Design review of a minibinder against a YdhG-like domain-containing protein

The starting design is a helical minibinder of 93 residues that lays its first helix across a sheet and the adjoining loops of the target, a YdhG-like domain-containing protein from Bacteroidota. Nothing here has been assayed: every structure and every effect on binding is a model's prediction.

Target sequence: MAKTDFRDIDAYHSSFSGEPLNRMQAIRELVHRVAPEAQEVISYQIPAFKIGKQFFIYYSGFKQHLSLSHPWSEALLQAFEPELKNLKVSKAAIQFPHDQPLPLDFIERLLQFRKQEVAEKS

Starting binder sequence: GEEEEAAEDIEESILELIIILEERYDDSGNKNVDKILKMLKKLLKLARKKKKGAKKVIAQLIKEIKKIFKEYEGDDPIAIILKAILKKLKKIQ

The two are predicted to dock like this:
């Protein structure tokens, strides 16, 4: 399968199975619930969502983890320090290992925070 | 295994660099940023396909960034992000 030619999120998901796929389906559904106005795109050959012209969030599947990606603001990192301290976090990615429960309540709050950030910059 | 995890870590590192650079600087109109973005996107494709040439592109990218530094003052926002990119590239080289 050509990893570089995904037309949409359905095509991207079709290259996965099992728990990585299930988790990405949950993230996709959660993004639509938090931000029903967001538009699906493929960017850098991974799933992404835009609100207007701004990128809201990216996600990507790996063998051992799911990643959420965006250049995280300092405010976001500070607001979620308790949740993030036990996760692998970088300047633009947060990793959610497949061998741990997917913390959908935390991810929902993080997405709500991002949605507010997008609104403030629009 | 360990080899696959290391390859995915490299892939994710490159992806992070692209996302940061694109979000903060793509619409700047800066030709040096455009060049670095194109090279990072090429590197991402090579890393995903596990093709030969990734190390060569990393070396070329390091060389190009060092050359570009000469065009900027050290406190220029572009120079600051290029230094961060250079540091990450050397770590995965």
């Amino acid at each position: 399968m050509a990893k570089t030619d995904f037309r949409d999120i359905d095509a991207y998901h079709s290259s996965f199975s099992g728990e990585p796929l299930n988790r990405m389906q949950a993230i996709r559904e959660l993004v639509h619930r938090v931000a029903p106005e967001a538009q699906e795109v493929i960017s850098y050959q991974i799933p992404a969502f835009k609100i207007g012209k701004q990128f809201f969030i990216y996600y990507s599947g790996f063998k051992q983890h799911l990643s959420l990606s965006h250049p995280w603001s300092e405010a976001l990192l500070q607001a979620f320090e308790p949740e993030l301290k036990n996760l692998k976090v970088s300047k633009a990615a947060i990793q959610f290992p497949h061998d741990q429960p997917l913390p959908l309540d935390f991810i929902e709050r993080l997405l709500q925070f991002r949605k507010q950030e997008v609104a403030e910059k629009s | 295994g360990e080899e696959e995890e290391a390859a995915e870590d490299i892939e994710e590192s490159i992806l992070e660099l692209i996302i940061i650079l694109e979000e903060r600087y793509d619409d700047s109109g800066n030709k040096n940023v455009d060049k670095i973005l194109k090279m990072l996107k090429k590197l991402l494709k090579l890393a995903r396909k596990k093709k030969k040439g990734a190390k060569k592109v990393i070396a070329q990218l390091i060389k190009e960034i060092k050359k570009i530094f000469k065009e900027y003052e050290g406190d220029d926002p572009i120079a600051i992000i290029l230094k961060a990119i250079l540091k990450k590239l050397k770590k995965i080289q």

At one end of the first helix, binder Glu4 forms a salt bridge with target Lys63, and Glu8, Glu11 and Glu12 gather around target Phe62. Further along, the binder's Leu15, Glu16, Ile18, Ile19, Ile20, Glu22 and Glu23 cover a surface that includes target Tyr44, Ile46, Tyr58, Pro71 and Ser90. From the second helix, Lys41, Arg48 and Lys49 reach target Tyr44, Gln45 and Thr4. Each mutant is built on and compared with the parent sequence, meaning the best design so far, and its substitutions are dropped unless it replaces that parent.

With aspartate in place of both Glu5 and Glu12, the mutant is predicted to be a looser binder than the parent sequence. It cannot be placed reliably on the target. In the parent, binder Glu5 only grazes target Gln64, whereas Glu12 hydrogen-bonds to target His65, Ser67 and Gln95. Aspartate keeps the charge but is a carbon shorter, so it may fall short of that polar cluster.

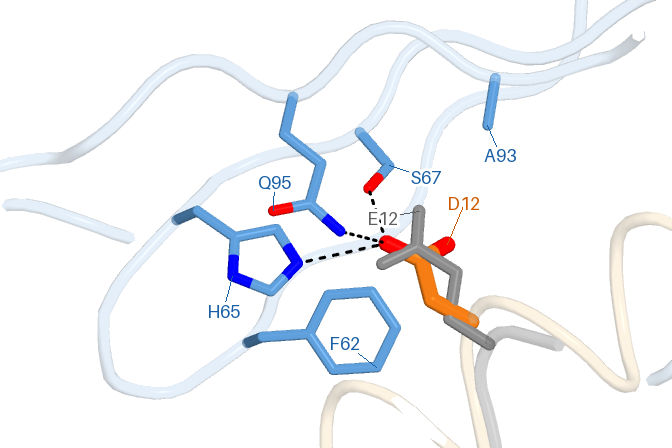
Aspartate in place of Glu12 near target Phe62, His65, Ser67 and Gln95, with the old side chain gray, the new one orange and the target's residues blue. In every panel, a dashed line is a polar contact in that particular model; a bond that most other predictions lack is treated as absent in the text.

When methionine stands in place of Glu8 and isoleucine in place of Leu15, the predicted interaction suffers badly, and the binding geometry is uncertain. Methionine cannot reproduce Glu8's hydrogen bond to the backbone of target Lys63. Isoleucine branches closer to the backbone than leucine and may fit less well against target Ile46.

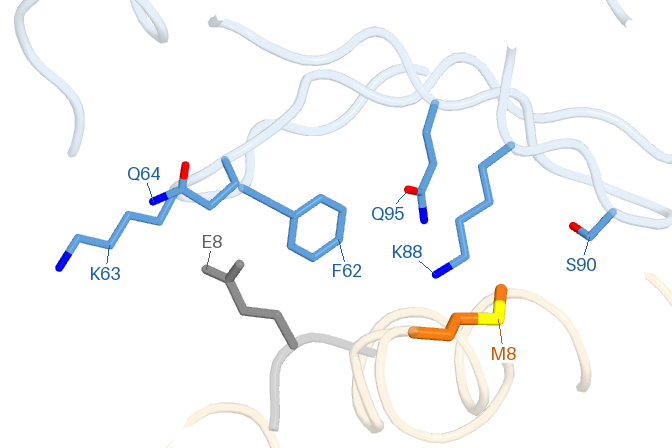
Methionine in place of Glu8, laid onto the earlier design's pose, near target Phe62, Lys63 and Gln64.

After lysine goes in place of Glu8, tyrosine in place of Leu15 and isoleucine in place of Arg48, the binder is expected to hold on far more loosely. Again no dependable complex emerges. Lysine would bring a positive charge near target Lys63, tyrosine could crowd target Ile46, and isoleucine cannot make Arg48's hydrogen bond to the target Tyr44 backbone. These possible costs cannot be separated.

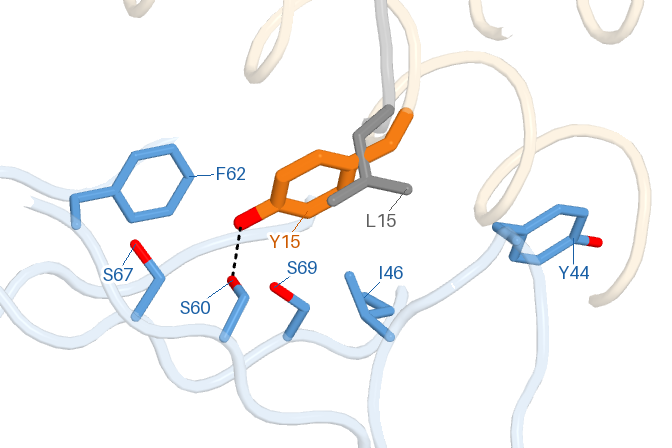
Tyrosine in place of Leu15, with target Tyr44, Ile46, Phe62, Ser67 and Ser69.

Leucine in place of Ile18 and aspartate in place of Glu23 likely make a much better binder, by prediction, and this mutant becomes the parent sequence. Leu18 still rests against target Tyr44 and Asp23 against target Pro71, while binder Ile19 gains a contact with target His70. The pair may let the helix settle more snugly, but such similar contacts do little to explain so large a gain.

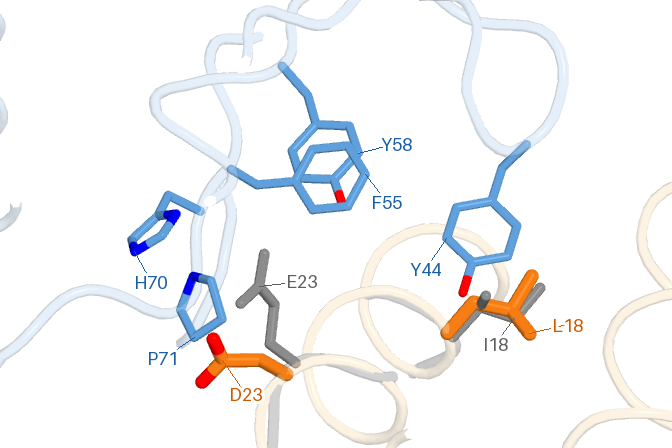
Aspartate in place of Glu23 and leucine in place of Ile18, with target Tyr44, Tyr58, His70 and Pro71.

Arginine in place of Glu22, isoleucine in place of Arg48 and glutamate in place of Lys51 are flagged for a predicted affinity gain, and all three pass into the new parent sequence. Where Glu22 engaged only target Tyr44, Arg22 hydrogen-bonds to target Ser43, Tyr44 and Tyr58 and lies against Tyr44 and Phe55. Its long chain and flat, hydrogen-donating tip plausibly suit this patch of hydroxyls and rings. Ile48 gives up the arginine's hydrogen bonds but touches target Thr4 and Gln45, and position 51 stays off the interface. Arg22 is the most evident explanation, though it is not tested alone.

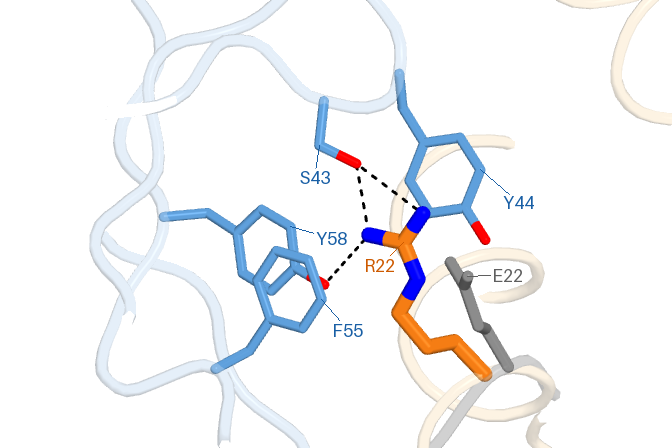
Arginine in place of Glu22, with target Ser43, Tyr44, Phe55 and Tyr58.

If glutamine is put in place of both Glu16 and Val33, with lysine in place of Arg24, the binder is predicted to bind worse. Gln16 keeps the hydrogen bond to target Ser90 and adds one to the target Ala92 backbone, while positions 24 and 33 make no lasting target contact. Binder Glu12 loses its close packing with target Gln95. The missing charge at position 16 may matter, but the contacts give no clear cause.

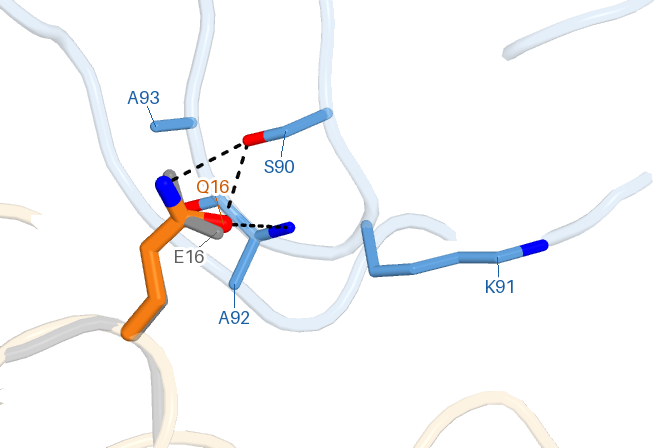
Glutamine in place of Glu16, with target Ser90, Lys91, Ala92 and Ala93.

The mutant with lysine in place of Glu16, glutamate in place of Arg22 and isoleucine in place of Ala54 is modelled as a far looser binder. Lys16 loses the hydrogen bond to target Ser90, and Glu22 retains target Tyr44 but lets go of Ser43, Phe55 and Tyr58. Position 54 is away from the target, so the two charge reversals at the interface are the likelier causes.

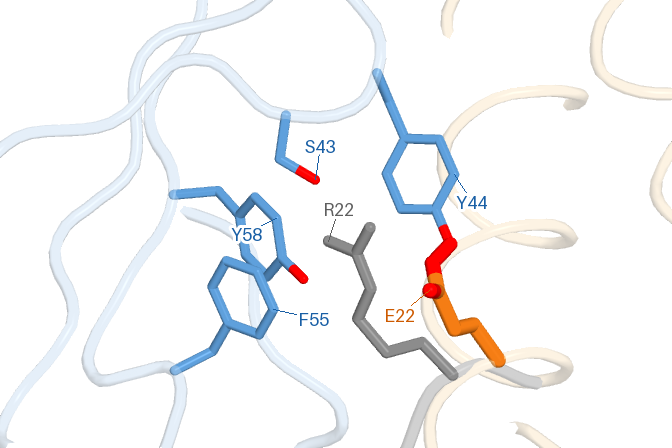
Glutamate in place of Arg22, with target Ser43, Tyr44, Phe55 and Tyr58.

With tyrosine in place of Ile20 and asparagine in place of Lys49, the computed interaction suffers. Ile20 sat against target Ala92, but the tyrosine merely brushes target Pro71, and binder Ile19 loses its own contact with that proline. Asn49 meets target Thr4 more fully than the lysine did. The ring may fit this edge less neatly than a compact aliphatic side chain.

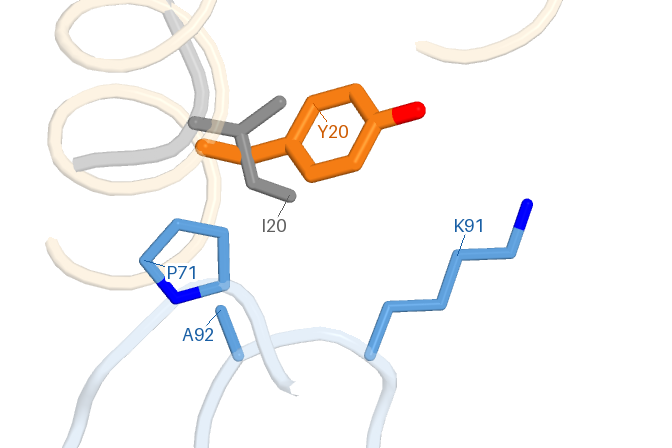
Tyrosine in place of Ile20, with target Pro71, Lys91 and Ala92.

Once isoleucine is in place of Glu8 and alanine in place of Glu11, the binder's predicted hold is much looser. Ile8 still touches target Phe62 but cannot hydrogen-bond to the target Lys63 backbone, and Ala11 no longer reaches the ring. The glutamates probably serve both as polar groups and as carbon chains that flank Phe62.

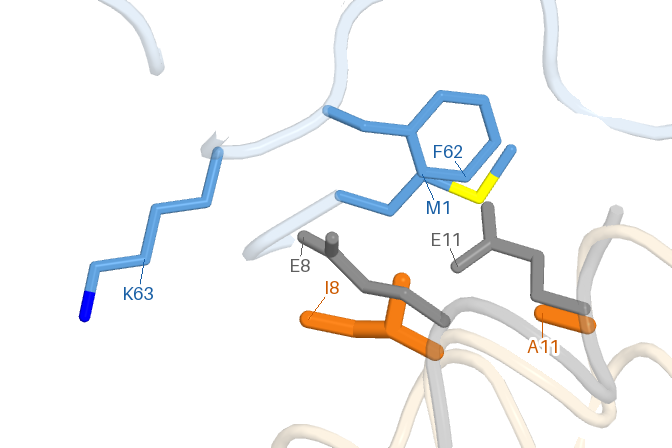
Isoleucine in place of Glu8 and alanine in place of Glu11, with target Met1, Phe62 and Lys63.

Tyrosine in place of Glu4 and leucine in place of Glu16 give what is predicted to be a much poorer binder. The salt bridge to target Lys63 disappears, and Tyr4 finds no steady partner. Leu16 stays against target Ala92 and Ala93 but cannot hydrogen-bond to Ser90, and binder Ile19 slips off target His70. Hydrophobic bulk appears not to repay the lost polar contacts.

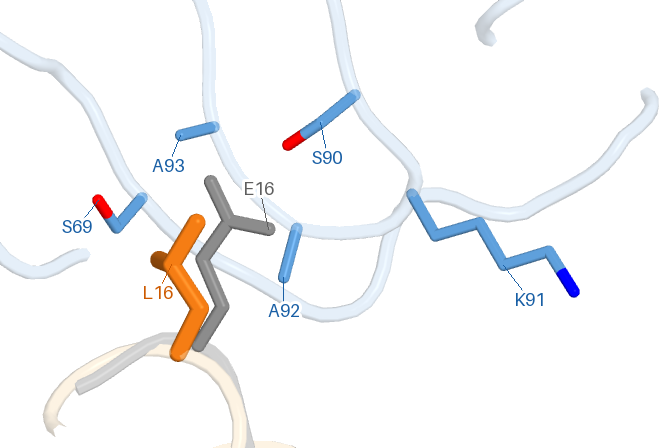
Leucine in place of Glu16, with target Ser69, Ser90, Lys91, Ala92 and Ala93.

The flag on serine in place of Glu8 and proline in place of Ile48 is a predicted affinity loss. Ser8 remains against target Phe62 but misses the target Lys63 backbone. Pro48 leaves target Thr4 and Gln45, although binder Leu44 picks up Gln45. Proline lacks a backbone amide hydrogen, so it may also disturb the second helix.

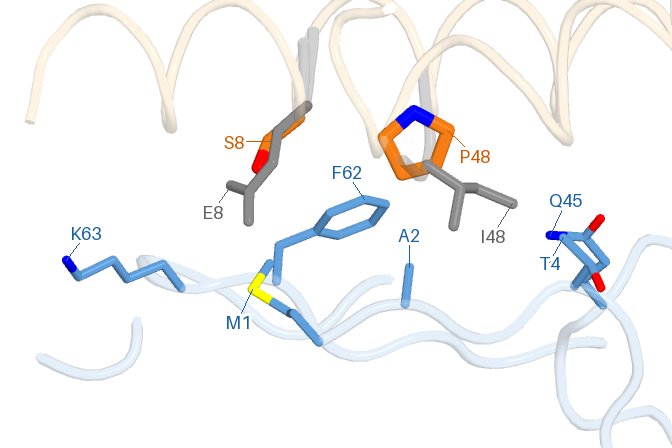
Proline in place of Ile48 and serine in place of Glu8, with target Thr4, Gln45, Phe62 and Lys63.

If glutamine goes in place of Glu16 and threonine in place of both Pro77 and Ala84, binding is expected to be worse. Gln16 again hydrogen-bonds to target Ser90 and the Ala92 backbone, and the threonines lie in the fourth helix, clear of the target. This repeat with different companions strengthens the inference that position 16 prefers a charged carboxylate, though effects on the binder's fold remain possible.

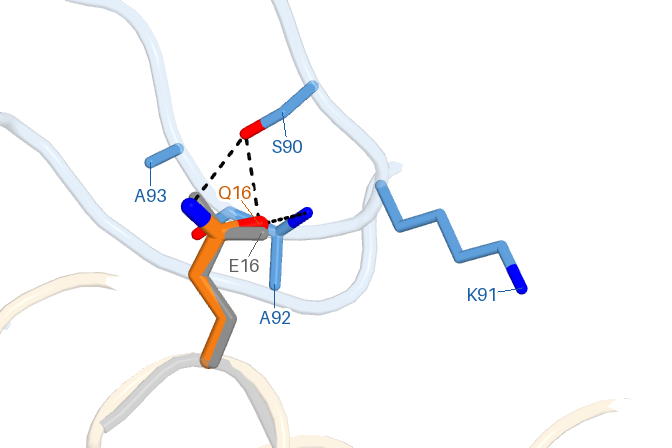
Glutamine in place of Glu16, with target Ser90, Lys91, Ala92 and Ala93.

With histidine in place of Glu4, aspartate in place of Glu16 and leucine in place of Ile19, the result is a far looser binder in the model. His4 loses the salt bridge to target Lys63, and Leu19 trades target His70 and Pro71 for Ala92. Asp16 keeps target Ser90 and bonds to the backbone of Ala92 and Ala93, while binder Glu5, Ile20 and Lys41 gain contacts too. These additions apparently fail to offset the losses.

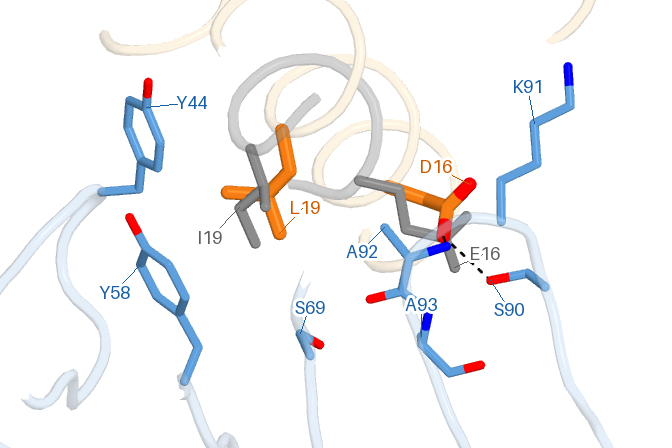
Leucine in place of Ile19 and aspartate in place of Glu16, with target Tyr44, Tyr58, Ser90, Ala92 and Ala93.

For leucine in place of Glu11 together with tyrosine in place of Ile20, the modelled interaction suffers. Leu11 only skims target Phe62, despite being more hydrophobic than the glutamate that lay against it. Tyr20 leans on target Lys91 this time and again leaves Ala92, suggesting that the ring cannot fill isoleucine's place.

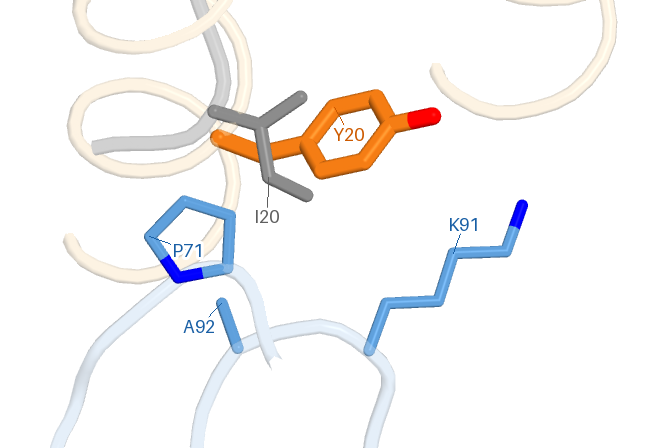
Tyrosine in place of Ile20, with target Pro71, Lys91 and Ala92.

After isoleucine is put in place of Arg22 and tyrosine in place of Asp23, the binder is predicted to grip far more loosely. Ile22 touches target Tyr44, but arginine's hydrogen bonds and its contact with target Phe55 are gone. Tyr23 adds target His70 to Pro71, and binder Glu8 gains packing against target Lys63, yet neither seems to make up for the lost network.

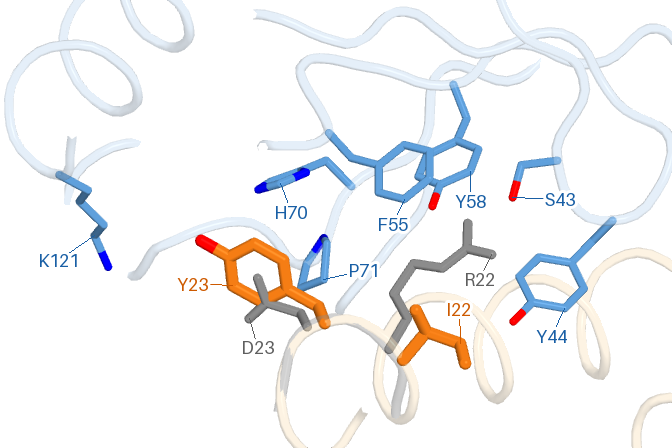
Isoleucine in place of Arg22 and tyrosine in place of Asp23, with target Ser43, Tyr44, Phe55, Tyr58, His70 and Pro71.

Lysine in place of Glu8, glycine in place of Glu12 and glutamate in place of Arg22 likely make a much poorer binder, by computation. No trustworthy pose is found. The mutant alters the residues that bond to target Lys63, to the His65 cluster and to the Tyr44 patch all at once, and glycine may also weaken the helix.

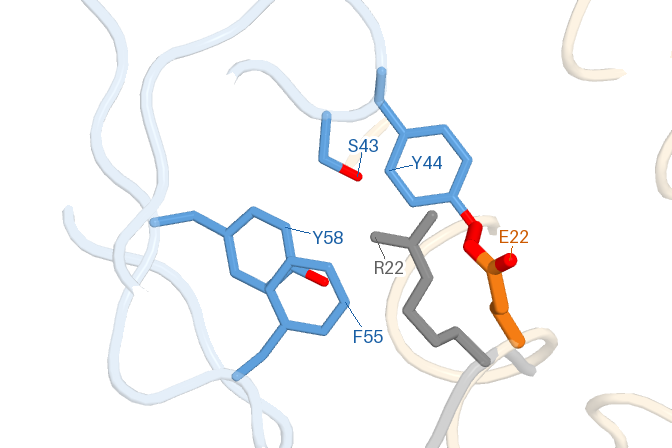
Glutamate in place of Arg22, with target Ser43, Tyr44, Phe55 and Tyr58.

Lysine in place of Gly29 and isoleucine in place of binder Leu44 are flagged for a predicted drop in affinity. Ile44 hardly reaches target Tyr44, which the leucine lay against, and binder Ile48 loses target Thr4. Binder Asp23 gains a salt bridge to target Lys121 and Lys41 meets target Tyr44, but these apparently do not compensate. Position 29 has no steady target contact, though replacing a loop glycine could strain the binder.

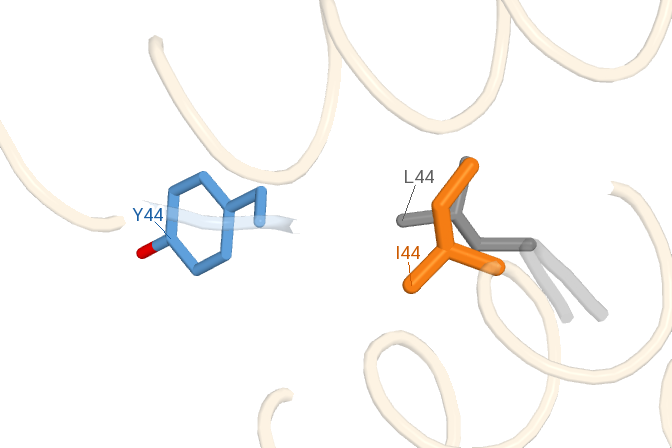
Isoleucine in place of binder Leu44, beside target Tyr44.

If valine is put in place of Leu18 and glutamate in place of Asp23, the binder is expected to bind far worse. Val18 still touches target Tyr44, but the backbone hydrogen bond that Leu18 makes to it in this parent is lost. Glu23 meets target Pro71 just as aspartate does. The mutant resembles the starting design at both positions, supporting the leucine and aspartate pair without showing which matters more.

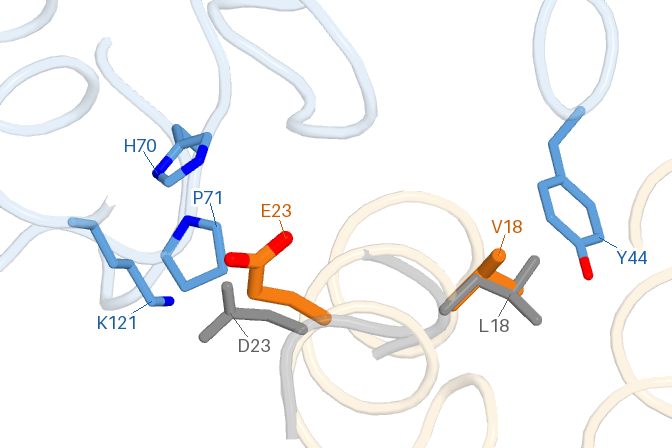
Glutamate in place of Asp23 and valine in place of Leu18, with target Tyr44, His70, Pro71 and Lys121.

With valine in place of Ile19, phenylalanine in place of Arg22 and tryptophan in place of Asp23, the mutant is predicted to be a far looser binder. Its position on the target is unresolved. Valine may be too small to span target Tyr44, Tyr58, His70 and Pro71, phenylalanine cannot supply arginine's hydrogen bonds, and tryptophan may crowd the proline.

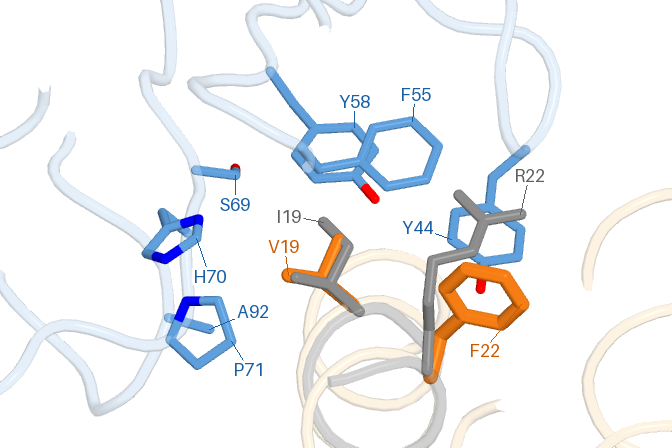
Valine in place of Ile19 and phenylalanine in place of Arg22, with target Tyr44, Phe55, Tyr58, His70 and Pro71.

The best design overall carries Leu18, Arg22, Asp23, Ile48 and Glu51. It is predicted to bind far better than the starting design, and its interface is modelled with confidence.

Final binder sequence: GEEEEAAEDIEESILELLIILRDRYDDSGNKNVDKILKMLKKLLKLAIKKEKGAKKVIAQLIKEIKKIFKEYEGDDPIAIILKAILKKLKKIQ

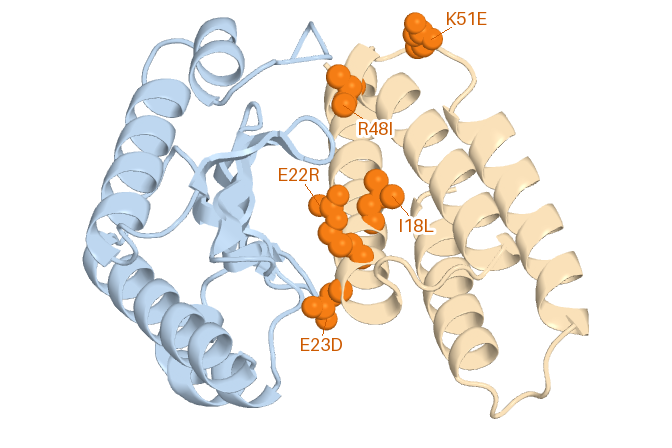
The whole final complex, with the target pale blue, the binder pale orange and the side chains that differ from the start as orange spheres.

The predictions favor a first helix that begins with a run of glutamates: Glu4 for target Lys63, Glu8 for the Lys63 backbone and Phe62, Glu11 alongside Phe62, Glu12 for His65, Ser67 and Gln95, and Glu16 for Ser90. Both charge and length appear useful. Mid-helix, they favor aliphatic side chains of particular shapes, with Leu15 on target Ile46, Leu18 on Tyr44, Ile19 between Tyr44, Tyr58, His70 and Pro71, and Ile20 on Ala92. Beyond these, they favor arginine at position 22 for target Ser43, Tyr44, Phe55 and Tyr58, and a short aspartate at position 23 beside Pro71. From the second helix, binder Leu44 supports target Tyr44, and Ile48 covers Thr4 and Gln45.

The predictions count against shortening, neutralizing or reversing those glutamates, removing Arg22, adding aromatic rings along the first helix, putting proline at position 48, and treating leucine, isoleucine and valine as interchangeable. Every mutant combines substitutions, so each single-position preference is an inference. Extra contacts alone are a poor guide, since several mutants gain them and are still predicted to bind worse.